Interviewer: What surface does this antibody cover on its target, a DUF86 domain-containing protein?

Designer: Mostly helices and a connecting loop, mixing charged and hydrophobic side chains.

Interviewer: The target sequence is: MGKTVRFFLEHMLDQTGYLIEASRGMTKADFLADRTLRLAFERSLEIIGEAVAKIDDDFKAAHPDIPWRKMRGMRNVVAHVYWEVDHDILWHVVQHDVPVLHEQLKAVLASL

The starting antibody is: VH: EVQLVESGGGLVQPGGSLRLSCAASGYTFRYSSVHWVRQAPGKGLEWIGGIVVGAGRTIFSPKFKGRFTISADTSKNTAYLQMNSLRAEDTAVYYCARQSLTDDDFYWGQGTLVTVSS VL: DIQMTQSPSSLSASVGDRVTITCRASSSSILIDVHWYQQKPGKAPKLLIYSNYNLQSGVPSRFSGSRSGTDFTLTISSLQPEDFATYYCQQDYDSPPLWTFGQGTKVEIK

Computed backbone of the complex, before any changes:
Amino acid sequence: MGKTVRFFLEHMLDQTGYLIEASRGMTKADFLADRTLRLAFERSLEIIGEAVAKIDDDFKAAHPDIPWRKMRGMRNVVAHVYWEVDHDILWHVVQHDVPVLHEQLKAVLASL
Amino acid sequence: EVQLVESGGGLVQPGGSLRLSCAASGYTFRYSSVHWVRQAPGKGLEWIGGIVVGAGRTIFSPKFKGRFTISADTSKNTAYLQMNSLRAEDTAVYYCARQSLTDDDFYWGQGTLVTVSS
Amino acid sequence: DIQMTQSPSSLSASVGDRVTITCRASSSSILIDVHWYQQKPGKAPKLLIYSNYNLQSGVPSRFSGSRSGTDFTLTISSLQPEDFATYYCQQDYDSPPLWTFGQGTKVEIK
């Protein structure tokens, strides 16, 4: 069974869903104190970027409302140098950008 | 090698029209957006608008809608800026620029001068 | 509508100085990406830094970009004679792409 665009989109949706659920009701202070959760969130952003890299360019060109380039690079925005992560940016991404991306992914999946 | 070449600039009278072309080569045209940017003498850079080539969707700065339109012809790998009802304030160097929808590539043309004068 | 406020509008510096130019975005969205350009009189803008941090091919390593929240910064670590120019930041909002330029920063010889 070859991997399809649906397969990668579903993995991306799973990651955005995890980020939303895992951060529900959390304060920024709780987030900053929880190293294990921050590492998991960083990995989730990496998984999203990896999945985007596997989606073909014809599909991306047909769905220009999805920020493909930005989603591919989200981990790099958070951690622009190796070994350093800006936890304030990570928190902001999870709280404000991920919910929007989650709904965009749901809409694309529903259209397949 | 990615190249963008603007053409069609020149002298035009107030109230006239002019179509600028942006001929693209060295990349897959439909996987990109093409943007028009102008710079009046002594002024900063001003975004006019762009076209997402594959979808044919145009987006304009609110300042420019109504007089300017943007289009693309994928068979010729060329984007166009149609300018109507030109005024002296439209005198500027006009640049086209390419942004990839899929990676971080940016490329600019060298610009074409449009002079609106009696 | 993402607005960019570029500062300063001009500065005077000497060869060897460290120069810092800042653009502030009206939003902290990850969808905001900032690109930096150098422009000399009579020339097209030249891309220096794309996507906040990435050095364009052929650009000297004394140029660097950074982001802290809504503040995006271009730094020239040791100013050279060829670096006296006007610098612009440009944001894109990635889907569909909307572009906004800062008003520019003129870097002049002290």

Designer: Numbering is sequential along each chain, and residues without VH or VL are the target's. All structures and outcomes here are predictions, with no measured affinities behind them. Each trial is compared with the parent, the best design so far.

Interviewer: The first trial swaps VH Ala55 to Val and VH Leu101 to Val. The alanine rests on Pro64; the leucine grazes Trp68 and Arg69. Does affinity improve?

Designer: Yes, predicted affinity improves, and both carry forward. VH Val55 adds Ala62, while VH Val101 meets Lys60. Compact branched side chains may fit more snugly here.

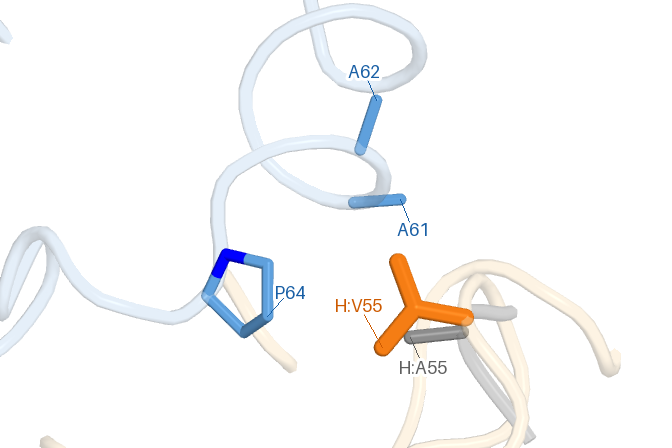
VH Ala55 to Val near Ala62 and Pro64, with the old side chain gray, the new orange and target residues blue. Dashes in these pictures mark polar contacts in a single prediction; the text goes by what most predictions agree on, which may be fewer bonds.

Interviewer: Evaluate VH Val55 to Phe, VL Asp94 to Leu and VL Ser95 to Asn. The valine covers Ala62 and Pro64, the aspartate pairs with Arg69, and the serine hydrogen-bonds to the loop backbone.

Designer: A far worse binder, by prediction. No reliable pose emerges, so crowding or lost polar contacts are only guesses.

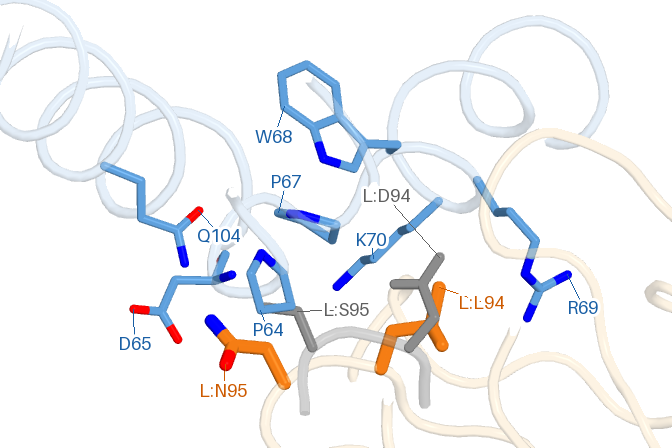
VL Ser95 to Asn and VL Asp94 to Leu, overlaid on the parent's pose near Asp65, Pro67 and Arg69.

Interviewer: Next come VH Tyr31 to Met and VH Val55 to Ile. The tyrosine lies against Asp57, Asp58 and Ala61, hydrogen-bonding to Asp58; the valine covers Ala62 and Pro64. Positive, negative or null?

Designer: Strongly negative in the prediction. Isoleucine keeps valine's contacts, but methionine loses Asp58, the likelier cost.

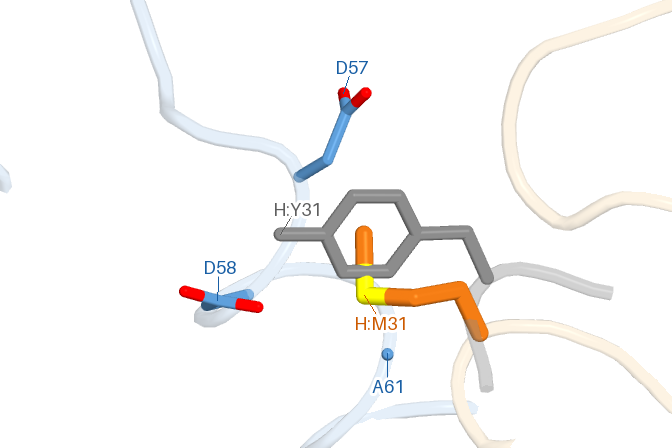
VH Tyr31 to Met beside Asp57, Asp58 and Ala61.

Interviewer: Do VH Val52 to Tyr, VH Phe106 to Leu and VL Asp94 to Ser make a stronger partner? The valine touches Pro64, the phenylalanine nothing steadily, and the aspartate Pro67, Arg69 and Lys70.

Designer: Yes, a stronger predicted partner, and all three carry forward. VL Ser94 gives up the Arg69 salt bridge but hydrogen-bonds to Lys70, while VH Gln99 picks up Arg69. VH Tyr52 may offer Pro64 a broader face, though no swap is isolated.

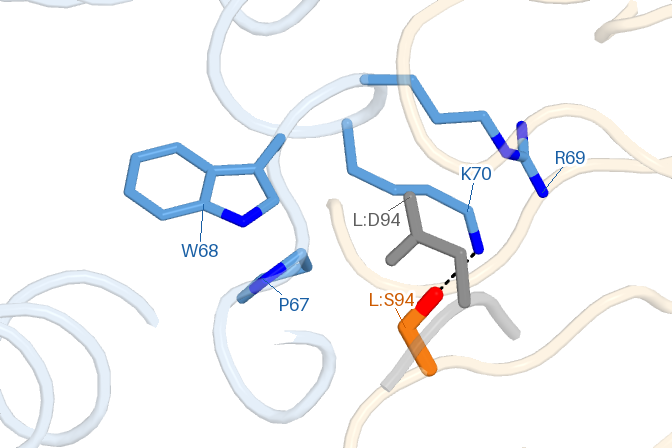
VL Asp94 to Ser near Pro67, Arg69 and Lys70.

Interviewer: Take VH Tyr31 to Leu, VH Ser100 to Asn and VL Tyr53 to Ile. These residues respectively bond to Asp58, brush Arg69 and touch His80. Does the variant bind less well?

Designer: Yes, less well, as modelled. Leucine cannot make the Asp58 hydrogen bond, and isoleucine leaves His80. Either loss could matter.

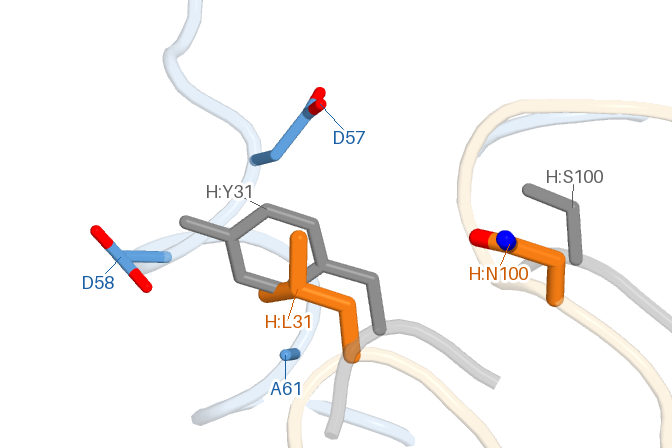
VH Tyr31 to Leu and VH Ser100 to Asn, with Asp57, Asp58 and Ala61.

Interviewer: Are VL Ile30 to Val and VL Asp92 to Ser likely to hurt? The isoleucine nestles among Met74, Val77, Val93 and Asp97; the aspartate bridges to Arg69.

Designer: Yes, they are predicted to hurt. Valine loses Met74, and serine offers Arg69 only a hydrogen bond. Reach and charge probably both count.

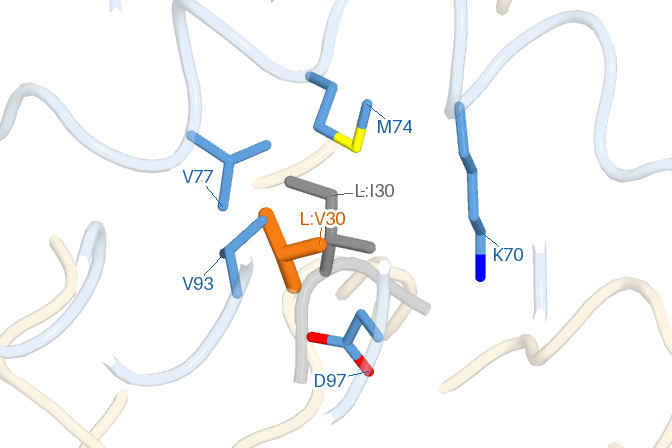
VL Ile30 to Val among Met74, Val77, Val93 and Asp97.

Interviewer: What about VL Ser51 to Asn and VL Asp92 to Glu? The serine skims Arg69, the aspartate's salt-bridge partner. Does affinity improve?

Designer: No, predicted affinity is steady, and the parent stays. Glutamate pairs with Arg69 and Lys70, while hydrogen bonds from VH Gln99 and VL Leu31 disappear. Either acid seems acceptable.

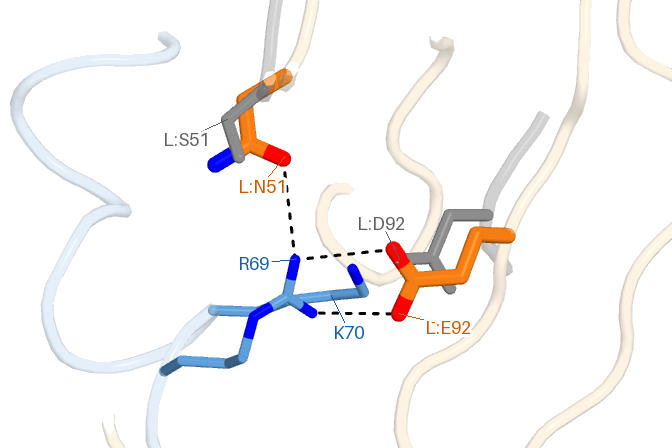
VL Asp92 to Glu and VL Ser51 to Asn near Arg69 and Lys70.

Interviewer: Evaluate VH Arg57 to Pro, VH Asp103 to Leu, VL Ile30 to Leu and VL Asp33 to Gly. In order, they pair with Asp65, graze Arg69, fill the Met74 patch and pair with Arg69.

Designer: A much worse predicted binder, with no trustworthy pose. Removing two salt-bridging side chains is a plausible cause.

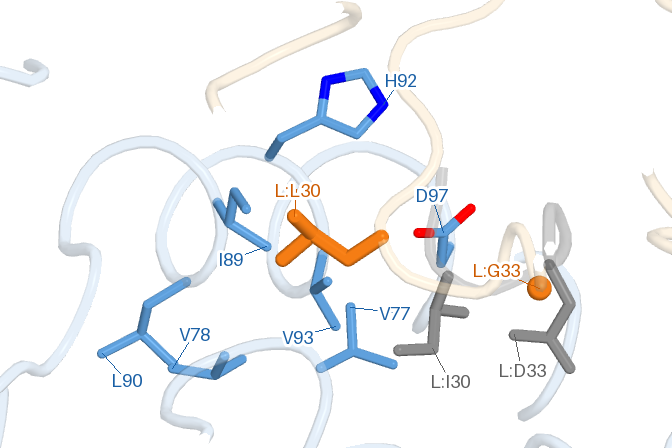
VL Ile30 to Leu and VL Asp33 to Gly, overlaid on the parent's pose near Val77, Val93 and Asp97.

Interviewer: Now VH Tyr31 to Ser, VH Val53 to Pro, VH Arg57 to Asn and VL Tyr53 to Ser. The valine has no steady contact; the others engage Asp58, Asp65 and His80, respectively. Which direction is the effect?

Designer: Negative, computationally. VH Ser31 keeps the Asp58 hydrogen bond but loses Ala61, hinting that the ring matters too. The Asp65 salt bridge and His80 contact also go, spreading the blame.

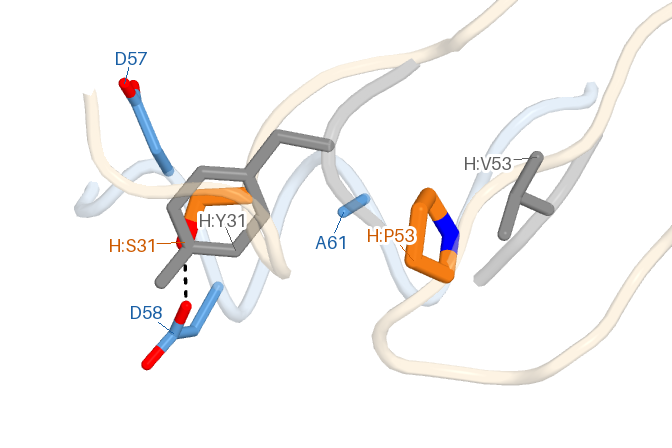
VH Tyr31 to Ser and VH Val53 to Pro, with Asp57, Asp58 and Ala61.

Interviewer: Consider VH Tyr52 to Pro, VL Leu31 to Gln, VL Asp92 to Arg and VL Tyr93 to Arg. They touch Pro64, Pro67, Arg69 and, faintly, Lys70, respectively. A stronger partner?

Designer: No, a far weaker one is predicted, and its pose is uncertain. The new arginines may be repelled by Arg69 and Lys70.

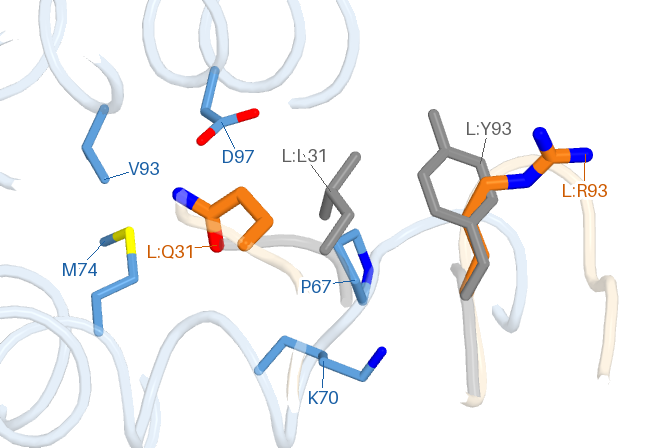
VL Leu31 to Gln and VL Tyr93 to Arg, overlaid on the parent's pose near Pro67 and Lys70.

Interviewer: Another trial swaps VH Arg30 to Lys, VH Tyr52 to Arg and VH Arg57 to Tyr. The arginines pair with Asp58 and Asp65, and the tyrosine covers Pro64. Does it bind less well?

Designer: Yes, far less well in the prediction, without a dependable pose. Tyrosine cannot replace the Asp65 salt bridge, and arginine may suit Pro64 poorly.

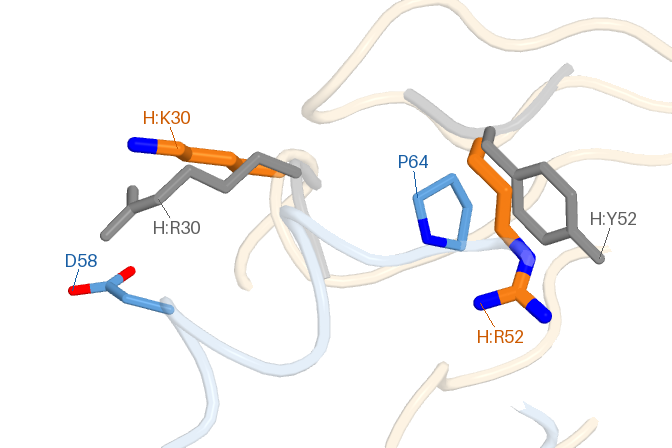
VH Arg30 to Lys and VH Tyr52 to Arg near Asp58 and Pro64.

Interviewer: Would VH Gly54 to Ala, VH Thr102 to Ile, VL Asn52 to Ala and VL Ser95 to Tyr hurt? The glycine skims Ala61, the threonine meets Asp57 and Lys60, the asparagine brushes Val77, and the serine bonds to Gln104 and Asp65's backbone.

Designer: No, they should help, by prediction, and all carry forward. VL Tyr95 keeps the backbone bond and spreads over Pro67, Val100 and Gln104. VH Ala54 settles against Ala61, and VL Leu31 shifts toward Asp97 and Leu101. Extra buried surface may explain the gain.

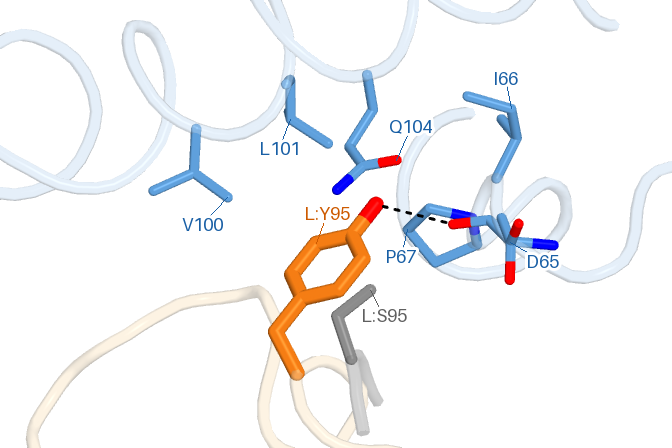
VL Ser95 to Tyr among Asp65, Pro67, Val100 and Gln104.

Interviewer: Do VH Tyr31 to Thr, VH Val55 to Leu and VL Tyr95 to Arg improve affinity? The old residues cover the Asp58 patch, Ala62 with Pro64, and the Pro67 patch, respectively.

Designer: No, predicted affinity drops. Leucine keeps valine's contacts, but threonine loses Asp58, and arginine loses Pro67 and the Asp65 backbone bond. Either missing ring could be responsible.

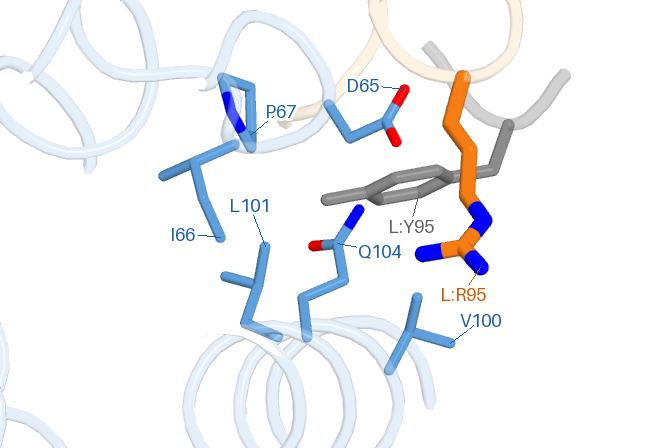
VL Tyr95 to Arg near Asp65, Pro67, Val100 and Gln104.

Interviewer: Evaluate VH Arg57 to Lys, VH Gln99 to Glu, VH Val101 to Gln and VL Ser29 to Lys. In order, they pair with Asp65, graze Arg69, touch Ala61 and bond to Asp97.

Designer: A worse binder, as computed. VH Lys57 keeps its salt bridge and VH Glu99 adds one to Arg69. However, VL Lys29 turns to His92, and VL Ile30 loses Val77, Val93 and its Asp97 backbone bond, which probably outweighs that gain.

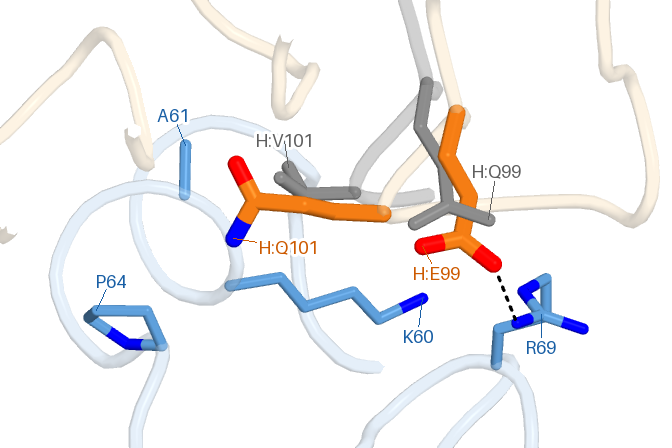
VH Val101 to Gln and VH Gln99 to Glu near Lys60, Ala61 and Arg69.

Interviewer: Are VH Val101 to Tyr and VL Tyr95 to Val positive, negative or null? The valine touches Ala61; the tyrosine spans Asp65, Pro67, Val100 and Gln104.

Designer: Predicted negative. VH Tyr101 still meets Ala61, but VL Val95 retains only Pro67, suggesting it is too short.

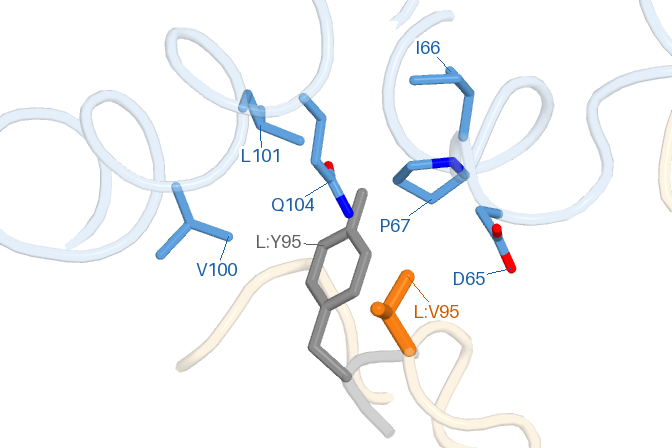
VL Tyr95 to Val near Pro67, Val100 and Gln104.

Interviewer: Do VH Ile102 to Thr and VL Asn54 to Lys give a stronger partner? The isoleucine lies against Asp57 and Lys60; the asparagine makes no steady contact.

Designer: No, an equivalent one is predicted, so the parent stays. Threonine keeps both contacts and lysine finds none, suggesting isoleucine contributed little to the earlier gain.

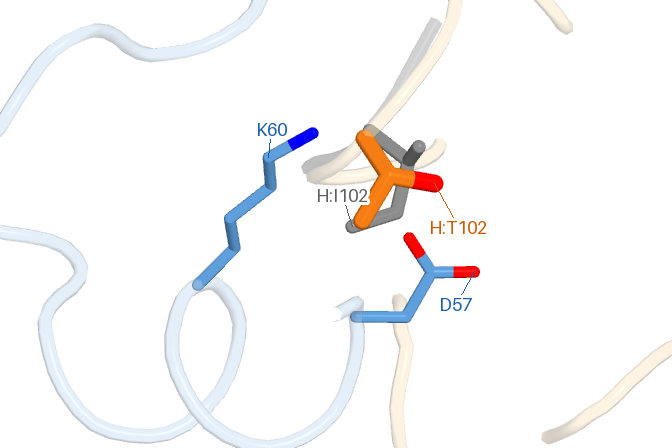
VH Ile102 to Thr beside Asp57 and Lys60.

Interviewer: Take VH Tyr31 to Leu, VH Tyr52 to Lys and VL Ile32 to His. The tyrosines engage Asp58 and Pro64, and the isoleucine grazes Lys70. Does this bind less well?

Designer: Yes, far less well in the model. The pose shifts, VH Leu31 keeps only Asp57, and VL His32 meets Val77 while VL Ile30 loses Val77 and Val93. Both ends of the interface seem disturbed.

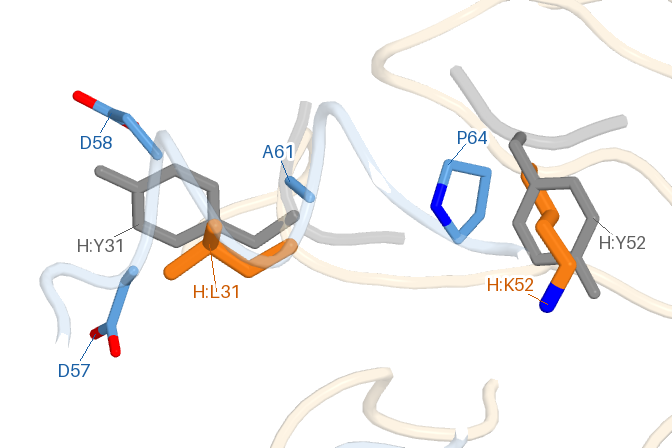
VH Tyr31 to Leu and VH Tyr52 to Lys near Asp57, Asp58, Ala61 and Pro64.

Interviewer: Which design is best overall?

Designer: The one from trial twelve, which also carries the swaps from trials one and four. It is predicted to bind far better than the start, with moderate confidence in its interface.

Its sequence is: VH: EVQLVESGGGLVQPGGSLRLSCAASGYTFRYSSVHWVRQAPGKGLEWIGGIYVAVGRTIFSPKFKGRFTISADTSKNTAYLQMNSLRAEDTAVYYCARQSVIDDDLYWGQGTLVTVSS VL: DIQMTQSPSSLSASVGDRVTITCRASSSSILIDVHWYQQKPGKAPKLLIYSAYNLQSGVPSRFSGSRSGTDFTLTISSLQPEDFATYYCQQDYSYPPLWTFGQGTKVEIK

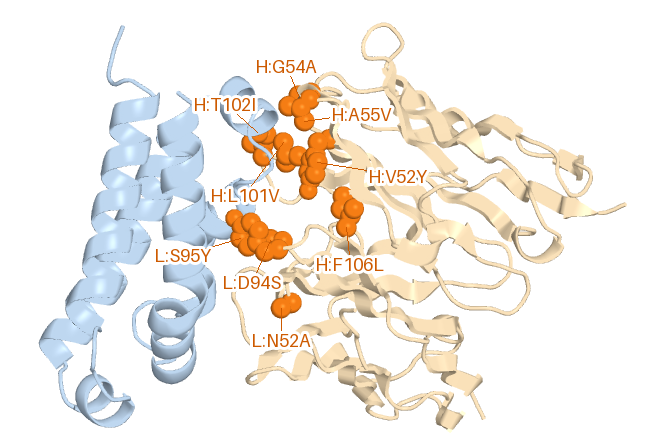
The final complex, with the target pale blue, the binder pale orange and side chains changed from the start as orange spheres.

Interviewer: What does this target want from a binder?

Designer: The predictions favor complementary charges: acids at VH 104, VL 33 and VL 92 for Arg69 and Lys70, and bases at VH 30 and VH 57 for Asp58 and Asp65. They favor tyrosines at VH 31, VH 52 and VL 95, compact nonpolar residues at VH 54, VH 55 and VH 101, and VL Ile30 in the hydrophobic patch, with VL Ser29 bonding to Asp97.

They disfavor trading those rings away, placing positive charge near Arg69 and Lys70, or loosening VL Ile30 while gaining a salt bridge elsewhere. Since every trial combines swaps, each single preference remains an inference.